Substitutions in a minibinder directed at a Stage 0 sporulation protein A homolog

The target is a Stage 0 sporulation protein A homolog from Lachnospiraceae, possibly a single domain of it.

Target sequence: MRTILAVDDRKEILAGIEQLLSGECQVIAVSSRAMALKFLQQRLPHLVLVNTEMAEMDGLRLYVEMRENEKWEKIPVEKITYPFDAAALKQRVEMLLLEGAQEDNAYLPVIKDGRITEIPVDQIECVEIYDQVVIVRLQYQELRTRMTAGHIKKCLGERFLNVGDGLLINKKLIQNVSEGILYMKSGREHVLPLYERKKLTEQVKKMLLIERAGEA

Starting binder: SLSDEEKEEMLKAIKKFFSNQKEGEINPEAERAAIKLIKYLDGQDIPESKAQLLEYYQILGEYNR

Here is the predicted structure of the unmutated complex.
Amino acid sequence: MRTILAVDDRKEILAGIEQLLSGECQVIAVSSRAMALKFLQQRLPHLVLVNTEMAEMDGLRLYVEMRENEKWEKIPVEKITYPFDAAALKQRVEMLLLEGAQEDNAYLPVIKDGRITEIPVDQIECVEIYDQVVIVRLQYQELRTRMTAGHIKKCLGERFLNVGDGLLINKKLIQNVSEGILYMKSGREHVLPLYERKKLTEQVKKMLLIERAGEA
Amino acid sequence: SLSDEEKEEMLKAIKKFFSNQKEGEINPEAERAAIKLIKYLDGQDIPESKAQLLEYYQILGEYNR
Repeated sequence: MRTILAVDDRKEILAGIEQLLSGECQVIAVSSRAMALKFLQQRLPHLVLVNTEMAEMDGLRLYVEMRENEKWEKIPVEKITYPFDAAALKQRVEMLLLEGAQEDNAYLPVIKDGRITEIPVDQIECVEIYDQVVIVRLQYQELRTRMTAGHIKKCLGERFLNVGDGLLINKKLIQNVSEGILYMKSGREHVLPLYERKKLTEQVKKMLLIERAGEA
Repeated sequence: SLSDEEKEEMLKAIKKFFSNQKEGEINPEAERAAIKLIKYLDGQDIPESKAQLLEYYQILGEYNR
């Protein structure tokens, strides 16, 4: 079961967080920096929620202590301000818990309709990143999500070619490039942006040449 | 050393910085500047030069716009 350490010096806020989140994870609510440190010495939570406006700089002190300790520095720490949107906080927490679980995964976790769906990365043809939404396109379907661009790029890594304008293309699923058009093995086509067309065309041709040489 | 008024402005900038930042998207330079200021304000660090402290404050100011 996933564990969240919630740190705030106001008891009614901690109770609200417990009520919001306890259905899917264990929430450990503590009212001071000292109690948070005692918990961290015994157990490693999957996520820490901290009020950075706590008295005596306690939230800020805790953040620094976690970031400077090798055991704790990789634990995600979400800083929260109040008032907050309960639905948005719940979705954000679920995304952070998923991001902390795996770094080099064969699957891309996405949030859809308040649920986590795992998508095989090898089946993703492209990802389109917009201000308000990320579209994950497979051969016969698409998924819309609100994941951050930074997280998506980290999960996909070097397996995807960044062609600009928020478009990421799966390198393994490229069939050819010709006259400024990138052709996917599925038949999907992408017009390369004019300002990067020569560079991207050369890059794709080099990738395909290397791939075909390995086949001979 | 910093005046009480300068310390209060720095603390305000630190709190604003963290309220505007999401886990996984924090700029490393800005984070280091914030941590340096937090440790100074908490009395944990050996005195930095006033110029260095103001430089850290200016870095956070760019992210607080």

Every structure and outcome below is a computed prediction, and none has been confirmed by experiment.

1. The opening round tries S19Y+E31A. Binder Ser19 rests against target Thr81, while binder Glu31 forms a hydrogen bond to target Tyr63 and a salt bridge with Arg67. Predicted binding drops sharply, and the starting design remains the incumbent. The variant cannot be placed reliably. Alanine forfeits both polar links and tyrosine adds bulk, so either could be responsible.

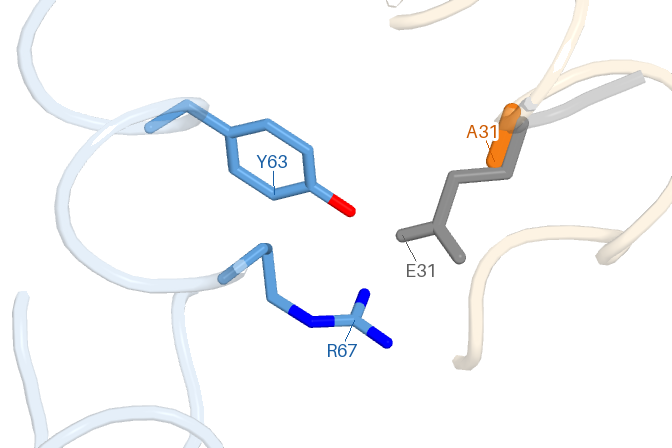
E31A is overlaid on the earlier pose near target Tyr63 and Arg67, with the old side chain gray, the new one orange and target residues blue. In every panel, a dashed line is a polar contact in that particular model; the text goes by what most predictions agree on, which may be fewer bonds.

2. D42S replaces a second-helix aspartate that lies against target Arg61 and pairs with its charge. The variant is a weaker predicted binder than the incumbent and is set aside. Its position is uncertain, but a neutral serine cannot keep the salt bridge, which plausibly matters in this background.

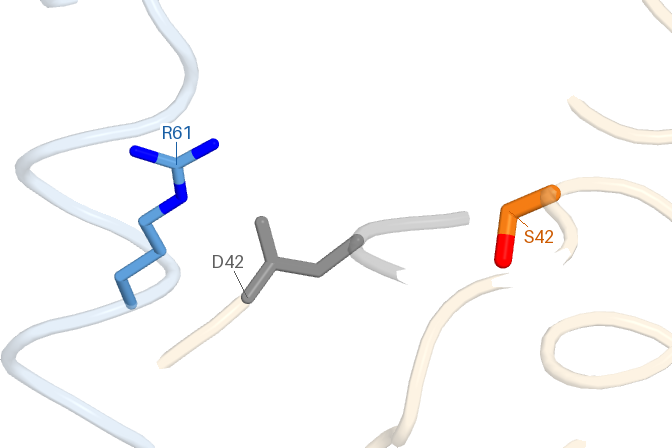
D42S is overlaid on the earlier pose beside target Arg61.

3. S19K changes only the binder serine that touches target Thr81. The variant looks like a worse binder in the model and is discarded. No dependable arrangement emerges, although a long, positive side chain may sit poorly so near target Lys79.

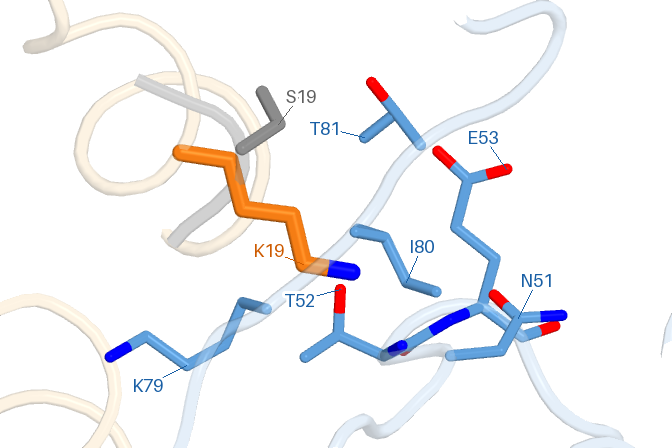
S19K is overlaid on the earlier pose near target Lys79 and Thr81.

4. L11G+I14L alters two first-helix residues, Leu11 against target Met57 and Ile14 against target Leu60. Modelled binding falls, so the incumbent stays. The binding mode is unresolved. Glycine removes a hydrophobic side chain and tends to loosen helices, while leucine reshapes a contact, and the two effects cannot be separated.

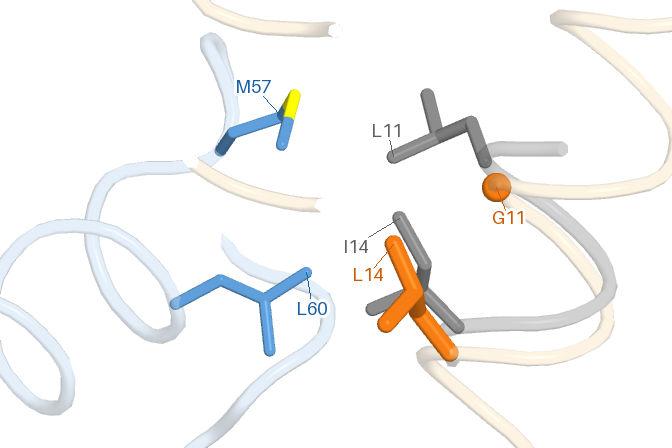
L11G+I14L is shown with target Met57 and Leu60.

5. I14H+E31W replaces the binder's Ile14, which touches target Leu60, and Glu31, which bonds to target Tyr63 and Arg67. The result is a much weaker predicted binder, and it is not kept. Without a reliable complex, the cause could be either a polar ring at a hydrophobic contact or a bulky ring in place of an acid.

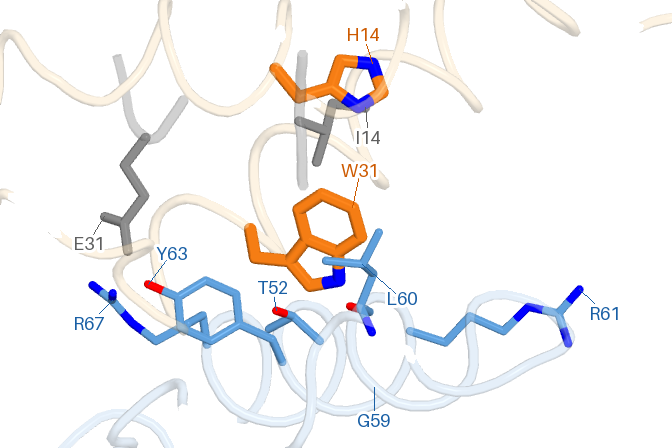
I14H+E31W is overlaid on the earlier pose near target Leu60, Tyr63 and Arg67.

6. F18Y+L41A changes binder Phe18, nestled among target Leu60, Tyr63 and Lys79, and binder Leu41, which meets target Met57. The variant looks far worse in the prediction and is dropped. It has no well-defined placement. An added hydroxyl and a shortened side chain could each disturb hydrophobic packing.

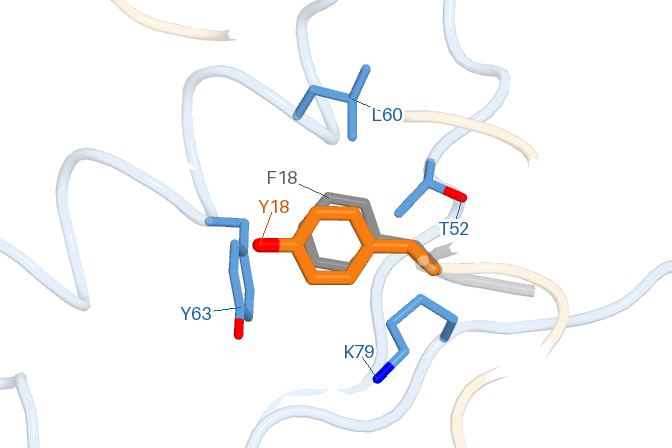
F18Y is shown with target Thr52, Leu60, Tyr63 and Lys79.

7. E23D shortens a binder loop residue that touches target Pro76, Val77 and Leu96, makes backbone hydrogen bonds with Glu78 and Arg92, and forms a salt bridge with Lys79. Computed binding declines steeply, and the substitution is rejected. The complex is uncertain, but since the charge is unchanged, the loss may reflect shorter reach or altered loop geometry.

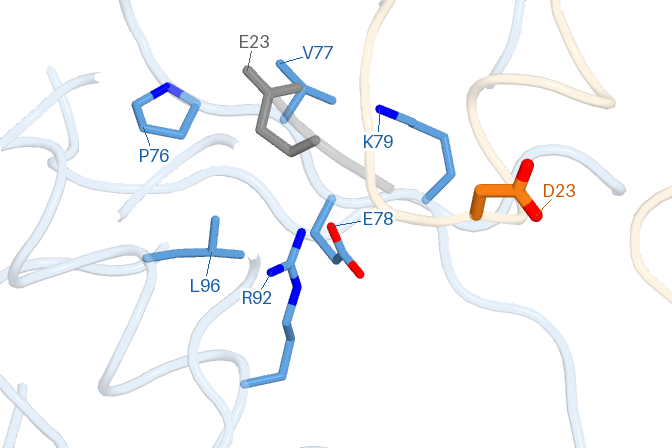
E23D is overlaid on the earlier pose near target Val77, Lys79 and Arg92.

8. S49T adds a methyl group to a binder loop residue with no persistent target contact. The variant is a stronger predicted binder and becomes the incumbent. Thr49 also makes no lasting contact, but the binder shifts: Phe18 gains target Thr52, and Ile35 gains target Tyr63 and Arg67. Binder Leu11, Lys22 and Glu23 lose target Met57, Arg92 and Pro76, respectively. Any benefit is presumably indirect, as no contact at position 49 explains it.

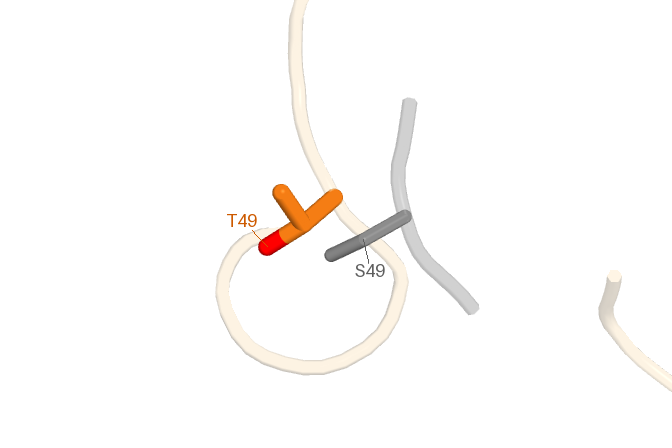
S49T is shown with no target residue close enough to be drawn.

9. F18Y+I35V alters binder Phe18, now against target Thr52, Leu60, Tyr63 and Lys79, and binder Ile35, against target Tyr63, Val64 and Arg67. The model makes this a far worse binder, and the incumbent stands. No trustworthy complex results. F18Y has now appeared in two large losses, though never alone.

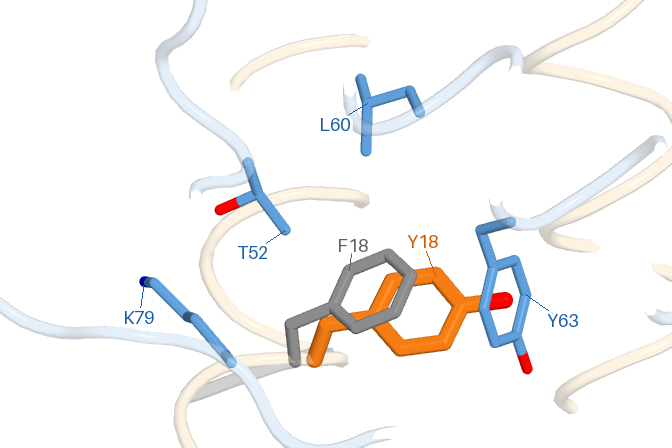
F18Y is overlaid on the earlier pose among target Thr52, Leu60, Tyr63 and Lys79.

10. I35V alone trims the binder side chain that meets target Tyr63, Val64 and Arg67. Predicted binding rises, and the substitution is carried forward. Valine keeps all three partners, while binder Glu23 comes against target Arg92 and binder Glu31 loses its hold on target Tyr63. These changes do not clearly explain the gain. The comparison does implicate F18Y in the previous round, perhaps because its hydroxyl is crowded or buried without a partner.

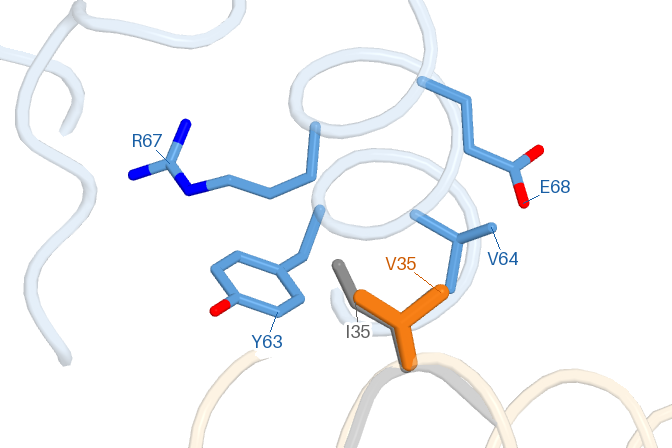
I35V is shown near target Tyr63, Val64 and Arg67, with the old binder overlaid on the new pose.

11. E31M replaces the binder glutamate that still forms a salt bridge with target Arg67. The variant is a much weaker predicted binder and is abandoned. Its placement is unreliable. Methionine has similar length but no charge, which suggests that the acidic group is what counts here.

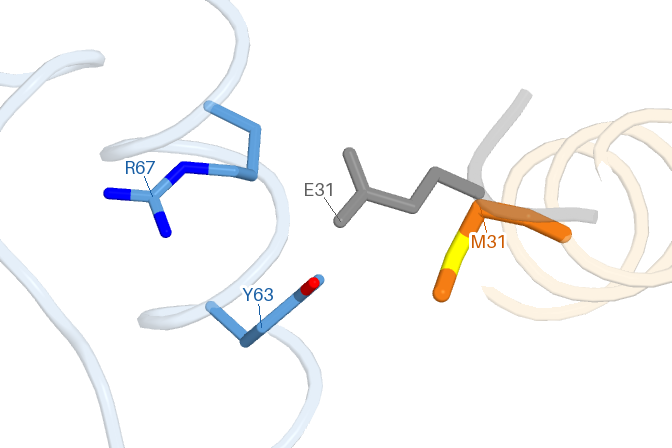
E31M is shown with target Tyr63 and Arg67.

12. K15E+D42S removes two salt bridges, from binder Lys15 to target Glu53 and from binder Asp42 to target Arg61. The variant looks like a better binder in the model and becomes the incumbent. Glu15 hydrogen bonds to target Thr52 and pairs with Lys79, despite lying near the like charge of Glu53. Ser42 touches target Met57 and Arg61, with a backbone hydrogen bond to the latter. Since D42S alone fared worse, Glu15 may supply the gain, but the background has changed and K15E is never tested alone.

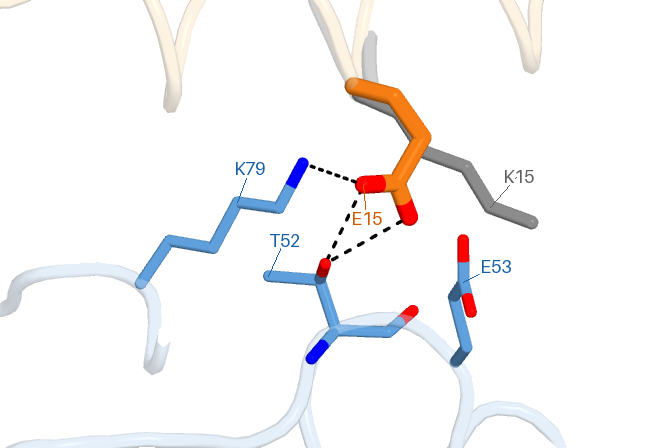
K15E is shown with target Thr52, Glu53 and Lys79.

13. L41D puts an acid in place of the binder leucine resting on target Met57. Modelled binding drops sharply, and Leu41 is retained. The variant has no settled position, probably because burying a charge against methionine is costly and a hydrophobic contact is lost.

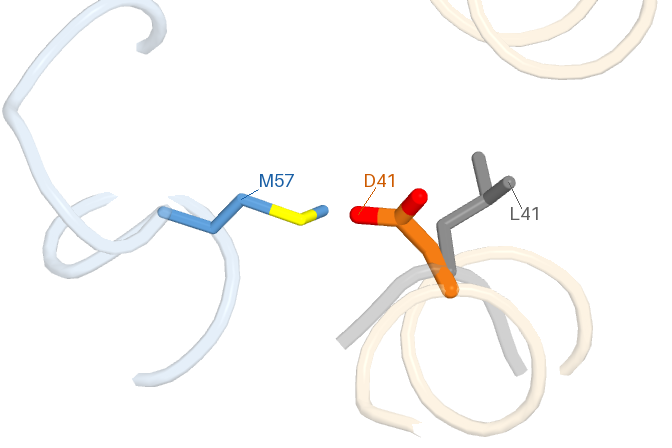
L41D is overlaid on the earlier pose beside target Met57.

14. E31D+V35I shortens the binder acid paired with target Arg67 and restores isoleucine where Val35 meets target Tyr63, Val64 and Arg67. The variant is a stronger predicted binder, and both substitutions are kept. Asp31 trades the salt bridge for a hydrogen bond to target Tyr63, and Ile35 touches Val64 and Arg67. Binder Ile38 and Lys39 lose packing against target Tyr63 and Glu68, respectively. Because valine was favored earlier, the preferred size at position 35 may depend on its surroundings, but neither substitution can be credited alone.

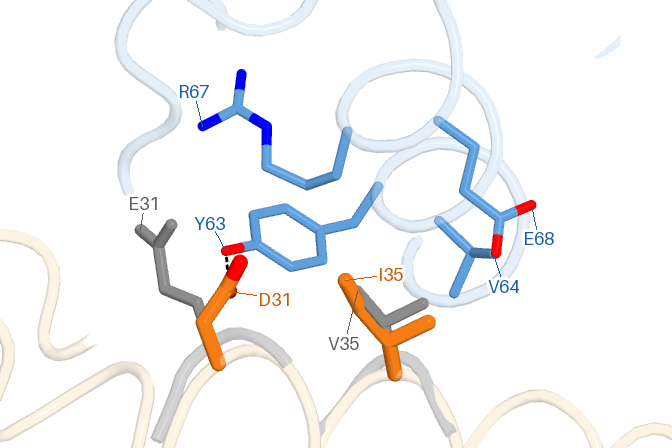
E31D+V35I is shown with target Tyr63, Val64, Arg67 and Glu68.

15. F17G+S42W changes binder Phe17, which only grazes target Tyr63, and binder Ser42, which contacts target Met57 and Arg61. The variant looks far worse in the prediction and is discarded. Gly17 has no stable target contact, and Trp42 lies against target Arg61 and Val64. The binder shifts, losing Glu15's packing against target Thr52 and Ser19's hydrogen bond to target Lys79. Tryptophan may displace the binder, or glycine may weaken its first helix.

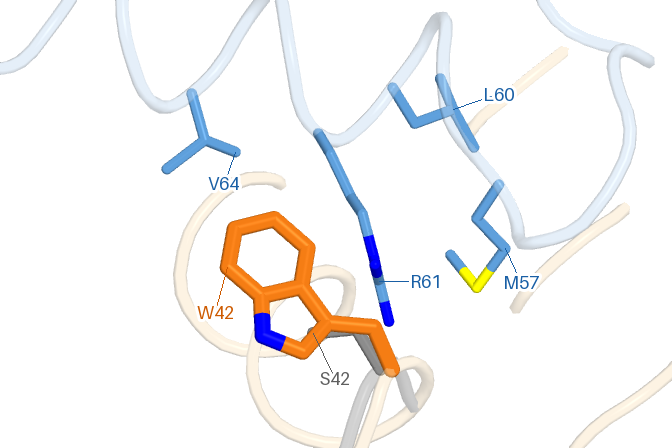
S42W is shown near target Met57, Arg61 and Val64, with the old binder overlaid on the new pose.

16. E15D+I35F shortens the binder glutamate linked to target Thr52 and Lys79 and enlarges the isoleucine against target Val64 and Arg67. Computed binding falls steeply, leaving the incumbent unchanged. With the complex unresolved, either insufficient reach or excess bulk could be the cause.

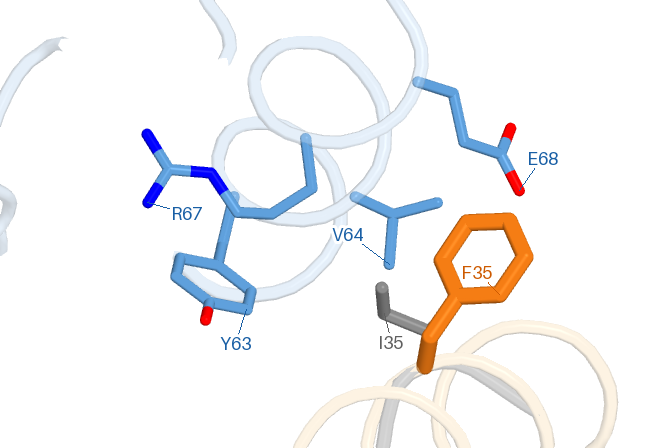
I35F is overlaid on the earlier pose near target Tyr63, Val64 and Arg67.

The best design is that of round 14, which differs from the start by K15E+E31D+D42S+S49T. It is predicted to bind far better than the starting binder, with a confidently modelled interface.

Final binder: SLSDEEKEEMLKAIEKFFSNQKEGEINPEADRAAIKLIKYLSGQDIPETKAQLLEYYQILGEYNR

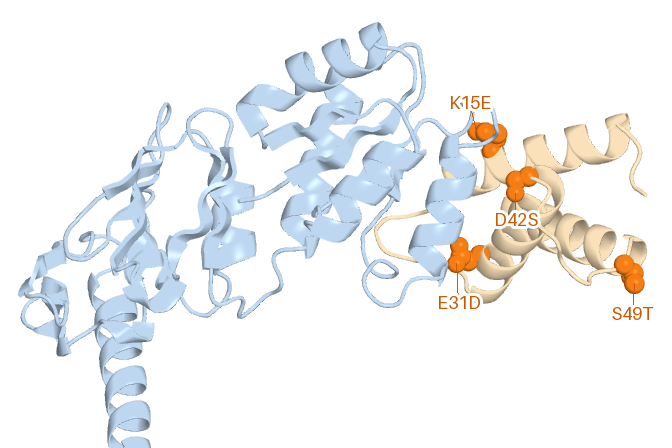
The final complex shows the target in pale blue, the binder in pale orange and the side chains that differ from the start as orange spheres.

The predictions favor a hydrophobic center, with binder Ile14, Phe18, Ile35, Ile38 and Leu41 covering target Met57, Leu60, Tyr63 and Val64. Position 18 is best left as phenylalanine, position 41 as leucine, and position 35 as isoleucine or valine.

Around this center, the models favor an acid at binder position 31, near target Tyr63 and Arg67. In the best design, binder Glu15 and Ser19 engage target Lys79, and binder Lys39 pairs with target Glu68. Glutamate is preferred to aspartate at position 23, at least in the starting pose, and threonine at position 49 appears to help indirectly. Serine at position 42 is supported only in a background that includes Glu15.

The clearest things to avoid, on these predictions, are a hydroxyl on Phe18, a charge at position 41, loss of the acid at position 31 and lysine at position 19. Glycine in the first helix and large aromatic replacements at positions 19, 31, 35 and 42 are also suspect, although each is tested only alongside another substitution.